What makes a better nanobody against YjdM

The nanobody in this study covers a patch of the bacterial protein YjdM made of short strands and neighboring loops. Isoleucines and valines give the patch a greasy character, and several lysines add positive charge. Every structure and outcome here comes from computation, so the effects are plausible predictions that no experiment has checked.

The target: MSNLPNCPKCNSEYTYEDGNLFVCPECAHEWTLESEPEHSEDTKIIKDAIGNVLNDGDSVTVIKDLKVKGTSSVVKIGTKVKKIRLVDGDHDIDCKIDGFGAMKLKSEFVKKV

The starting nanobody: QVQLQESGGGLVQPGGSLRLSCAASGSSFRILVAGWYRQAPGKQREQVATIYLEGDTDYADSVKGRFTISRDNAKNTVYLQMNSLKPEDTAVYYCNAFFLLPYGRFQESWGQGTQVTVSS

Predicted complex (target, then binder):
């Protein structure tokens, strides 16, 4: 008898550990007991630096100077960024910033307005 | 801790004007972004106007051309000039600001609100 938790997605009893993950062989769901958000691959809950949920089309302000990789240019703290688009990946915000063009930002470095 | 104090609300006839003030007080801060929000009874709080660090502004469509947000950095005060007021502008108006503090810290503050009533 295993003390492993049931699958949170399909409630299967046949879950197993794989490293730091729990895995369900019935639905292939993987999770941890750490405070990872409950998660499906279709759910994109992205939050700003202080925990506000971001949505496509939101406006934000930059909360620190952000160096543009490969240049000497800097997006200054307090810069307005409109009409953001949320995307997958490490830099989870696509946007266009006047003077810099198309940019990717991290949601942890912005504040929803 | 930085605090915000609104003033300038009141009762006004349709077509009238009011000027709201939001004074920030505390030690060692910069206003990164500030704005005015409003909430009528039974409704969600909505954005009215926002002013950014370099003076850029945004307005809700319902107030464009009638309301003007401005800031006076020497007084750490944000203003909302409200002209051509309508009964639908009746709400509690809240000042909000996001501050940069020493050592890279941030603070968001809300005022306690000021009532604006536009009554025919």
């Amino acid at each position: 008898m295993s003390n492993l938790p049931n699958c949170p997605k399909c409630n299967s009893e046949y879950t197993y550990e794989d490293g730091n993950l729990f895995v369900c062989p019935e639905c292939a769901h993987e999770w941890t007991l750490e405070s990872e958000p409950e998660h499906s691959e279709d759910t994109k809950i992205i939050k700003d630096a202080i925990g506000n949920v971001l949505n496509d089309g939101d406006s934000v302000t930059v909360i620190k100077d952000l160096k543009v990789k490969g240049t000497s240019s800097v997006v200054k703290i307090g810069t307005k960024v409109k009409k953001i688009r949320l995307v997958d990946g490490d830099h989870d915000i696509d946007c266009k910033i006047d003077g810099f063009g198309a940019m990717k930002l991290k949601s942890e470095f912005v504040k929803k307005v | 801790q930085v605090q915000l104090q609104e003033s300038g609300g009141g009762l006004v006839q349709p077509g009238g004007s009011l000027r709201l003030s939001c004074a920030a007080s505390g030690s060692s801060f910069r206003i990164l972004v500030a704005g005015w929000y409003r909430q009528a009874p039974g409704k969600q709080r909505e954005q009215v106007a926002t002013i950014y660090l370099e003076g850029d502004t945004d307005y809700a469509d319902s107030v464009k051309g009638r309301f003007t947000i401005s800031r006076d950095n020497a007084k750490n005060t944000v203003y909302l000039q409200m002209n051509s007021l309508k009964p639908e502008d009746t709400a509690v108006y809240y000042c909000n600001a996001f501050f940069l503090l020493p050592y890279g810290r941030f603070q968001e503050s809300w005022g306690q609100g000021t009532q604006v009533t536009v009554s025919s």

Residues are numbered sequentially along each chain, without a standard antibody scheme. At the start, the binder's CDR1 loop touches the target's Thr61, Ile77 and Val113. CDR2 also reaches Thr61 and Val113, along with Gly78, Lys80 and Lys82, while CDR3 covers Ile50, Ile63 and Lys111. Each step makes one change to the parent, the best design so far, and is compared with it.

1. What does V33S do in CDR1? Predicted affinity is far lower, and the parent stays. The binder's Val33 rests against the target's Thr61 and Val113, whereas the serine variant has no reliable placement on the target. Serine is smaller and polar, so it probably cannot replace valine's two methyl groups beside a hydrophobic neighbor.

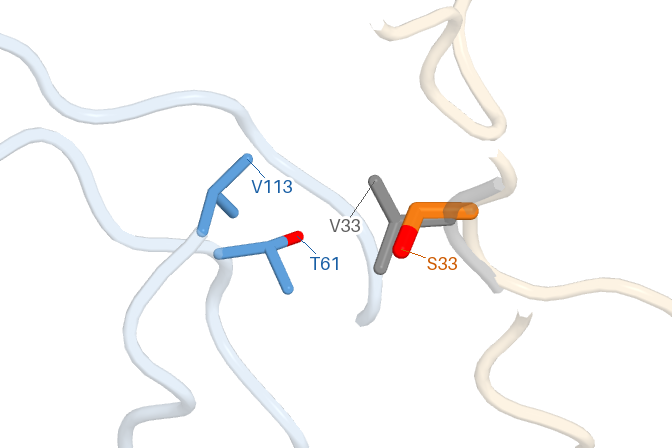
V33S laid onto the parent's pose near Thr61 and Val113, with the old side chain gray, the new one orange and target residues blue. Throughout, dashed lines are the polar contacts of just the one model drawn; the discussion ignores those that don't recur across predictions.

2. How does E54Y fare in CDR2? It is predicted to bind better and becomes the parent. The binder's Glu54 has no steady partner, but tyrosine lies against the target's Lys76 and Gly78 and forms a hydrogen bond to the backbone of Ile77. Glycine leaves room for a ring to approach the main chain, which may explain the fit. The gain comes even though the binder's Asp58 loses its close packing with the target's Lys80.

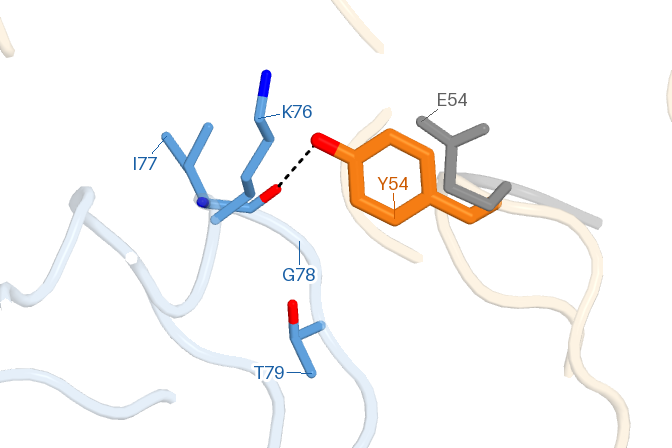
E54Y beside the target's Lys76, Ile77, Gly78 and Thr79.

3. What happens with F98L in CDR3? The variant scores far below the parent. The binder's Phe98 sits against the target's Ile50 and Lys111, and with leucine the model cannot settle on a binding arrangement. Leucine is hydrophobic too, so the ring's size or flat shape appears to matter.

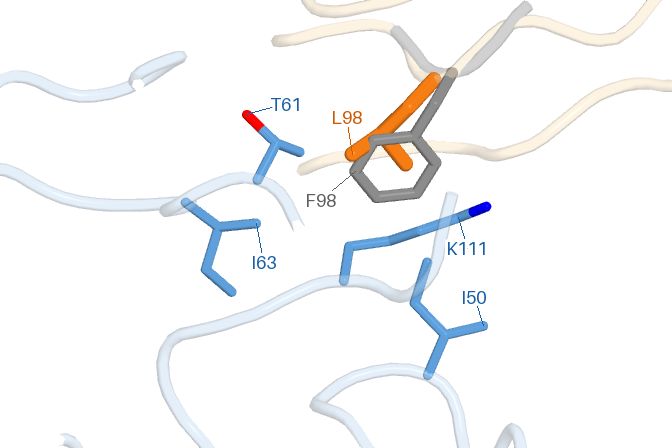
F98L with the target's Ile50, Thr61, Ile63 and Lys111.

4. Back in CDR2, what is the effect of Y52E? It is computed to be strongly unfavorable. The binder's Tyr52 spans the target's Thr61, Lys80 and Val113, and the glutamate variant cannot be placed with confidence. An acid could in principle pair with Lys80, but that prospect apparently does not make up for losing a broad ring.

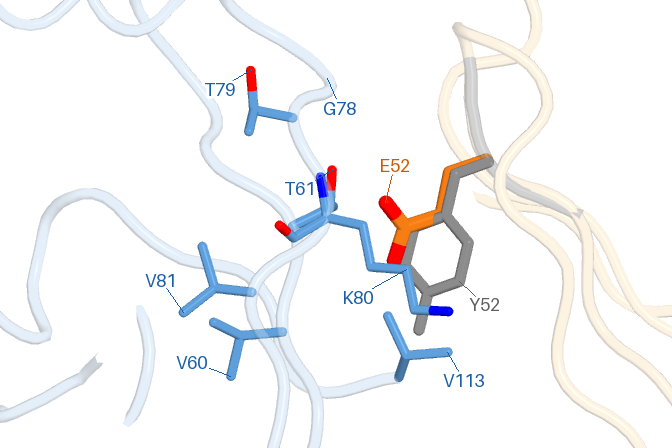
Y52E laid onto the parent's pose, near the target's Thr61, Lys80 and Val113.

5. And Y52P, at the same position? This change is predicted to weaken binding greatly. No dependable complex emerges to replace the one in which tyrosine touches the target's Thr61, Lys80 and Val113. Proline probably reaches too little of that surface, and its constrained backbone may also disturb CDR2.

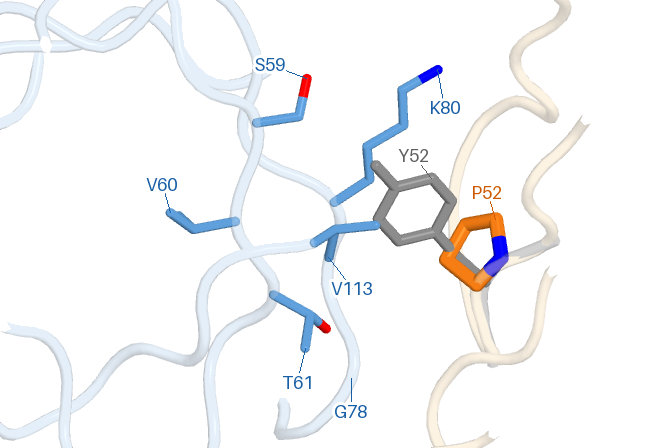
Y52P superimposed on the parent's pose, with the target's Thr61, Lys80 and Val113.

6. Where does Y52I land? Far below the parent, in predicted affinity. Isoleucine offers a hydrocarbon side chain for the target's Thr61 and Val113, yet the binder's position becomes uncertain. The likely lesson is that a short, branched group cannot cover what tyrosine's flat face does.

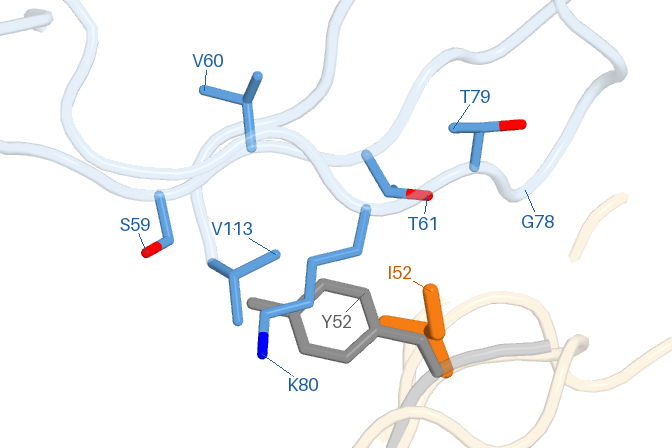
Y52I shown in the parent's pose, facing the target's Thr61, Lys80 and Val113.

7. Returning to CDR3, what does F98N do? It is predicted to bind much worse. The phenylalanine that meets the target's Ile50 and Lys111 gives way to a small polar amide, and the model finds no convincing fit. Asparagine presumably supplies too little nonpolar surface for the isoleucine and the lysine's carbon chain.

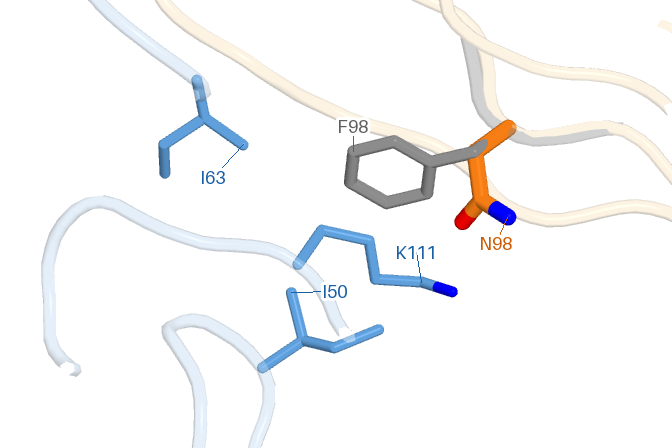
F98N laid onto the parent's pose, near the target's Ile50, Ile63 and Lys111.

8. How does Y52R compare with the parent? It scores far lower. Arginine is long and ends in a flat group, but the variant has no trustworthy docking in place of tyrosine's hold on the target's Thr61, Lys80 and Val113. Length alone seems insufficient, and a positive charge near Lys80 may add repulsion.

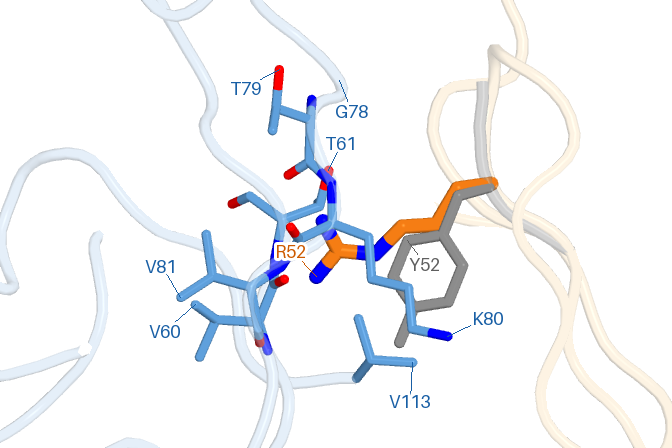
Y52R overlaid on the parent's pose, with the target's Thr61, Lys80 and Val113.

9. What comes of F98P? Predicted affinity is much lower. Proline removes the ring that reaches the target's Ile50 and Lys111, and the binding geometry is left unresolved. It also lacks a backbone NH and could distort the base of CDR3, though the missing ring may be explanation enough.

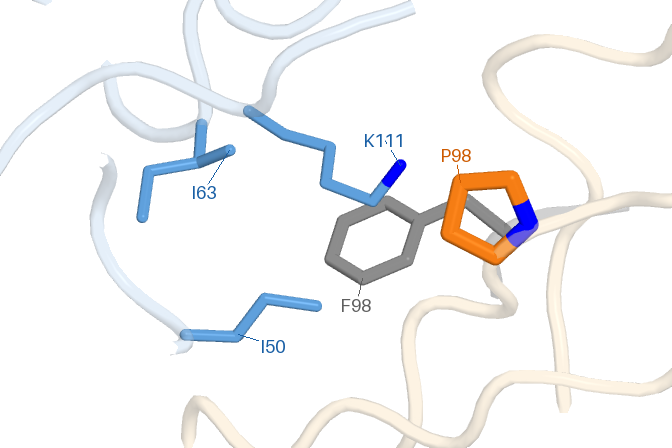
F98P placed in the parent's pose, by the target's Ile50, Ile63 and Lys111.

10. Does F98Q help or hurt? The change is computed to be very unfavorable, again without a credible bound arrangement. Glutamine reaches farther than asparagine, but it still offers a polar tip where phenylalanine presents a nonpolar face to the target's Ile50 and Lys111. Extra reach does not appear to substitute for that face.

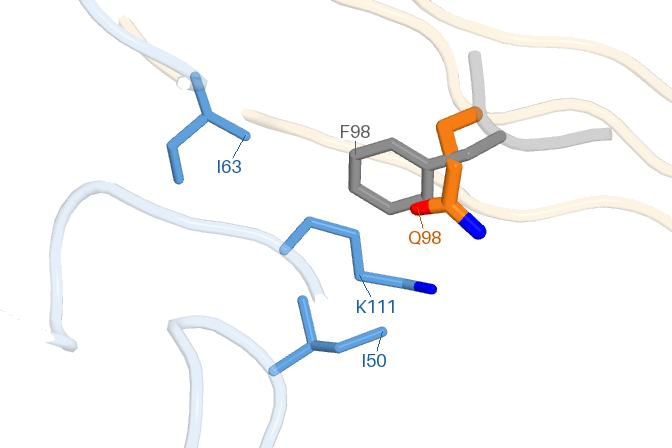
F98Q with the target's Ile50, Ile63 and Lys111.

11. What about Y52W in CDR2? It is predicted to strengthen binding, and it joins E54Y in the new parent. Tryptophan keeps tyrosine's contacts with the target's Thr61, Lys80 and Val113 and extends to Ser59 and Val60. Together with the earlier variants here, this suggests that the strand surface favors a broad aromatic side chain. Some neighboring contacts go: the binder's Val33 leaves Thr61, its Thr50 eases away from Val113, and its Tyr54 leaves Lys76.

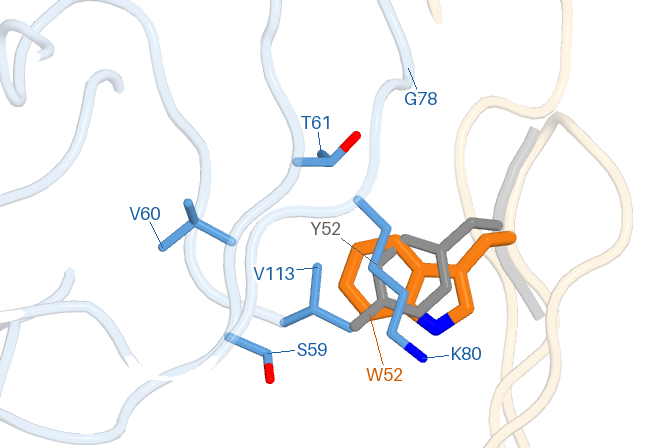
Y52W among the target's Ser59, Val60, Thr61, Gly78, Lys80 and Val113.

12. What does L32I do in CDR1? The variant is predicted to bind worse. The binder's Leu32 leans on the target's Ile77, while isoleucine loses that contact and only grazes Thr61 and Gly78. The two side chains have the same atoms, so the likely cause is shape: isoleucine branches closer to the backbone and puts its bulk elsewhere.

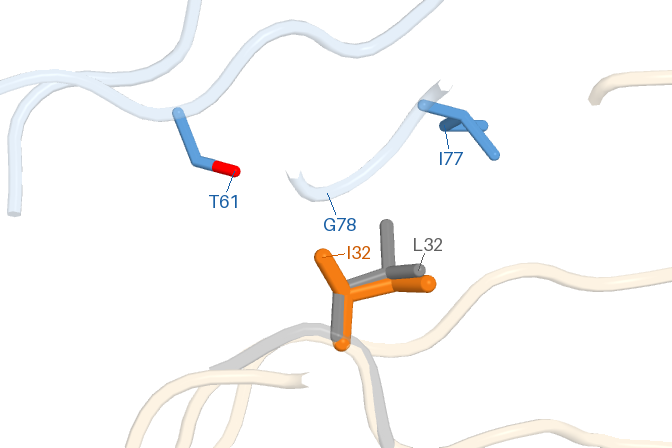
L32I near the target's Thr61, Ile77 and Gly78.

13. Farther along CDR3, how does F106I fare? It scores well below the parent, by a wide margin. The binder's Phe106 lies against the target's Ile63, and the isoleucine variant yields no reliable complex. As at position 98, swapping a ring for a smaller hydrocarbon seems to sacrifice needed reach or shape.

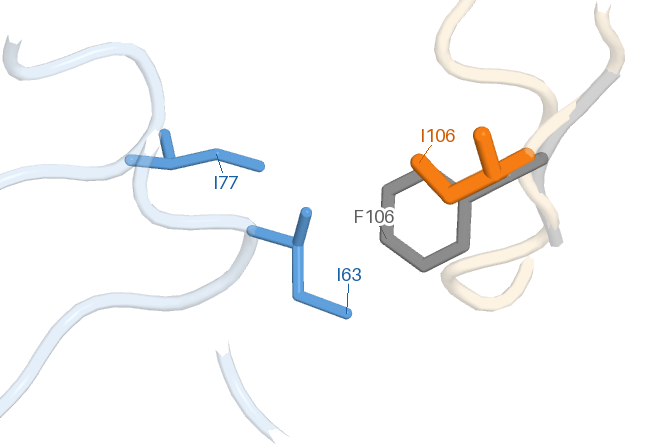
F106I laid onto the parent's pose, near the target's Ile63 and Ile77.

14. What follows from D56K in CDR2? Predicted affinity is far lower. The binder's Asp56 sits against the target's Lys80, with Lys82 nearby, and after the change the model is unsure where the binder belongs. Turning a negative charge into a positive one beside these lysines probably replaces attraction with repulsion.

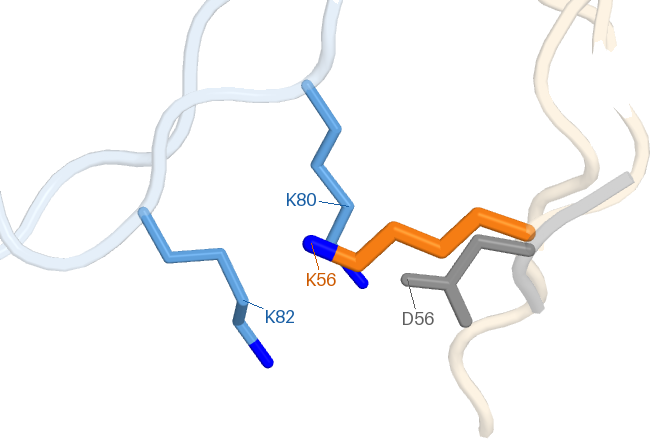
D56K shown in the parent's pose, with the target's Lys80 and Lys82.

15. What is the outcome of F106R? It is predicted to weaken binding sharply. Arginine still touches the target's Ile63, as phenylalanine does, and adds a hydrogen bond to that residue's backbone. However, the binder shifts, and its Asp58 loses a salt bridge with the target's Lys80. The ring may help hold the whole binder in position, a role that one new hydrogen bond does not fill.

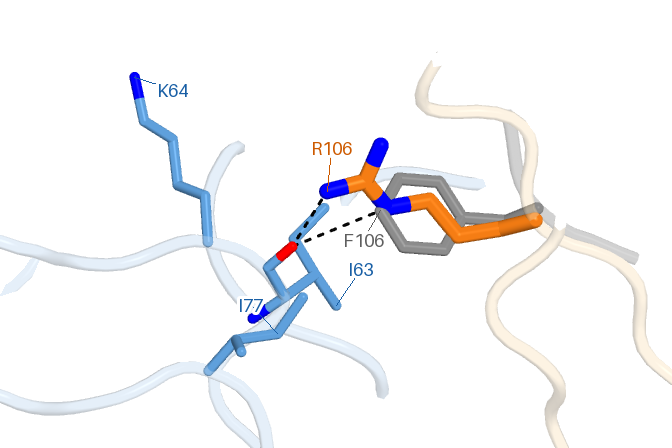
F106R beside the target's Ile63, Lys64 and Ile77.

16. How does D56A turn out? It is computed to be unfavorable, though less so than D56K. Alanine still touches the target's Lys80, but the acidic group is gone, and so is the salt bridge from the binder's Asp58 to that lysine. Elsewhere, the binder's Trp52 trades packing against Val60 for a hydrogen bond to its backbone, Tyr54 regains Lys76, and the backbone of Thr57 forms a hydrogen bond with Lys80. These gains do not compensate, which suggests that negative charge at position 56 is valuable.

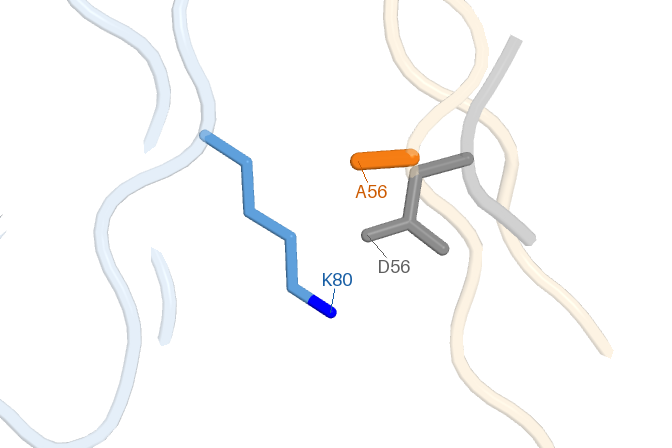
D56A next to the target's Lys80.

17. What does F98D bring to CDR3? The variant is predicted to bind far worse. In this parent, the binder's Phe98 touches the target's Ile50, Ile63 and Lys111. Aspartate keeps only Lys111, forming a salt bridge with it, while the binder's Val33 regains the target's Thr61. Covering the two isoleucines appears to be worth much more than the new charge pair.

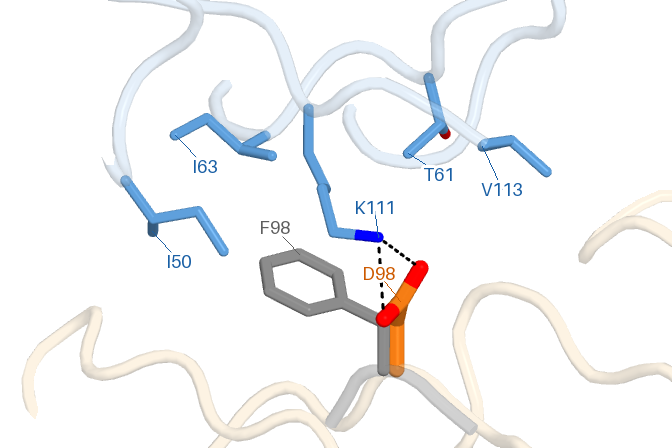
F98D with the target's Ile50, Thr61, Ile63, Lys111 and Val113.

18. What is the effect of T50V in CDR2? Predicted affinity is higher, and the change is kept. The binder's Thr50 only brushes the target's Val113, whereas valine settles against it. The two side chains are nearly the same shape, so replacing a hydroxyl with a methyl probably gives Val113 a more suitable nonpolar neighbor without crowding it.

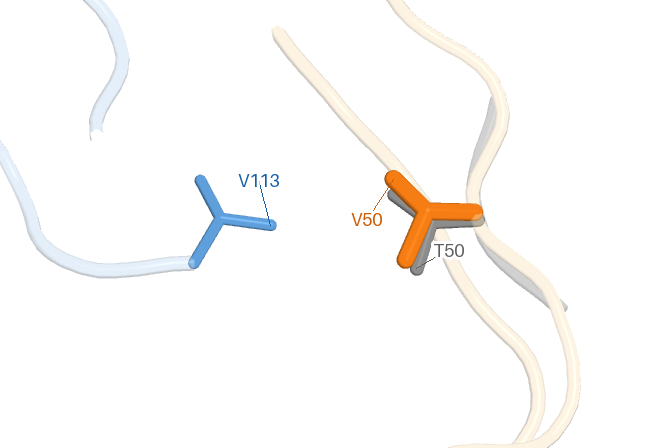
T50V beside the target's Val113.

The best design overall is T50V+Y52W+E54Y, with all three changes in CDR2. It is predicted to bind far better than the starting nanobody, and its interface is modelled with confidence.

Its sequence: QVQLQESGGGLVQPGGSLRLSCAASGSSFRILVAGWYRQAPGKQREQVAVIWLYGDTDYADSVKGRFTISRDNAKNTVYLQMNSLKPEDTAVYYCNAFFLLPYGRFQESWGQGTQVTVSS

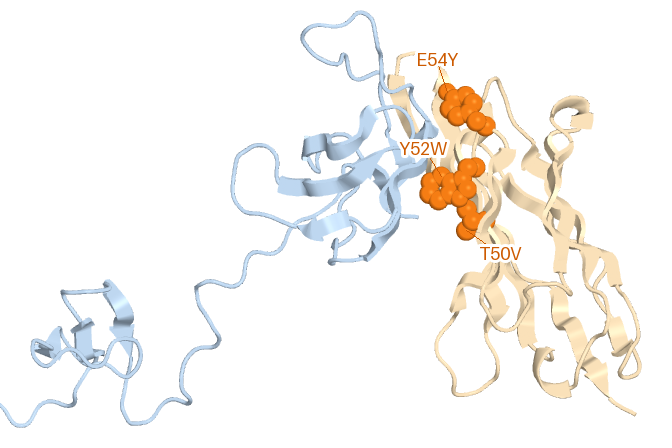
The whole final complex, with the target pale blue, the binder pale orange and the side chains that differ from the start as orange spheres.

So what does YjdM want from a binder? The predictions favor aromatic rings at four binder positions. Tryptophan at 52 covers the target's Ser59, Val60, Thr61, Lys80 and Val113, and tyrosine at 54 lies over Gly78 while hydrogen bonding to the backbone of Ile77. Phenylalanine at 98 meets Ile50, Ile63 and Lys111, and phenylalanine at 106 adds a second ring against Ile63.

Around those rings, the predictions favor nonpolar side chains of the appropriate shape: valines at binder positions 33 and 50 for the target's Val113, and leucine at 32 for Ile77. They also favor an acid at 56. In the final model, the binder's Asp56 and Asp58 both form salt bridges with the target's Lys80, and Glu108 forms one with Lys111, although positions 58 and 108 are never varied.

The changes to avoid, on these predictions, are nonaromatic replacements at 52, 98 or 106, a small polar residue at 33, isoleucine at 32, and loss or reversal of the charge at 56. On this surface, a new salt bridge or hydrogen bond is not expected to repay the loss of a well-placed ring.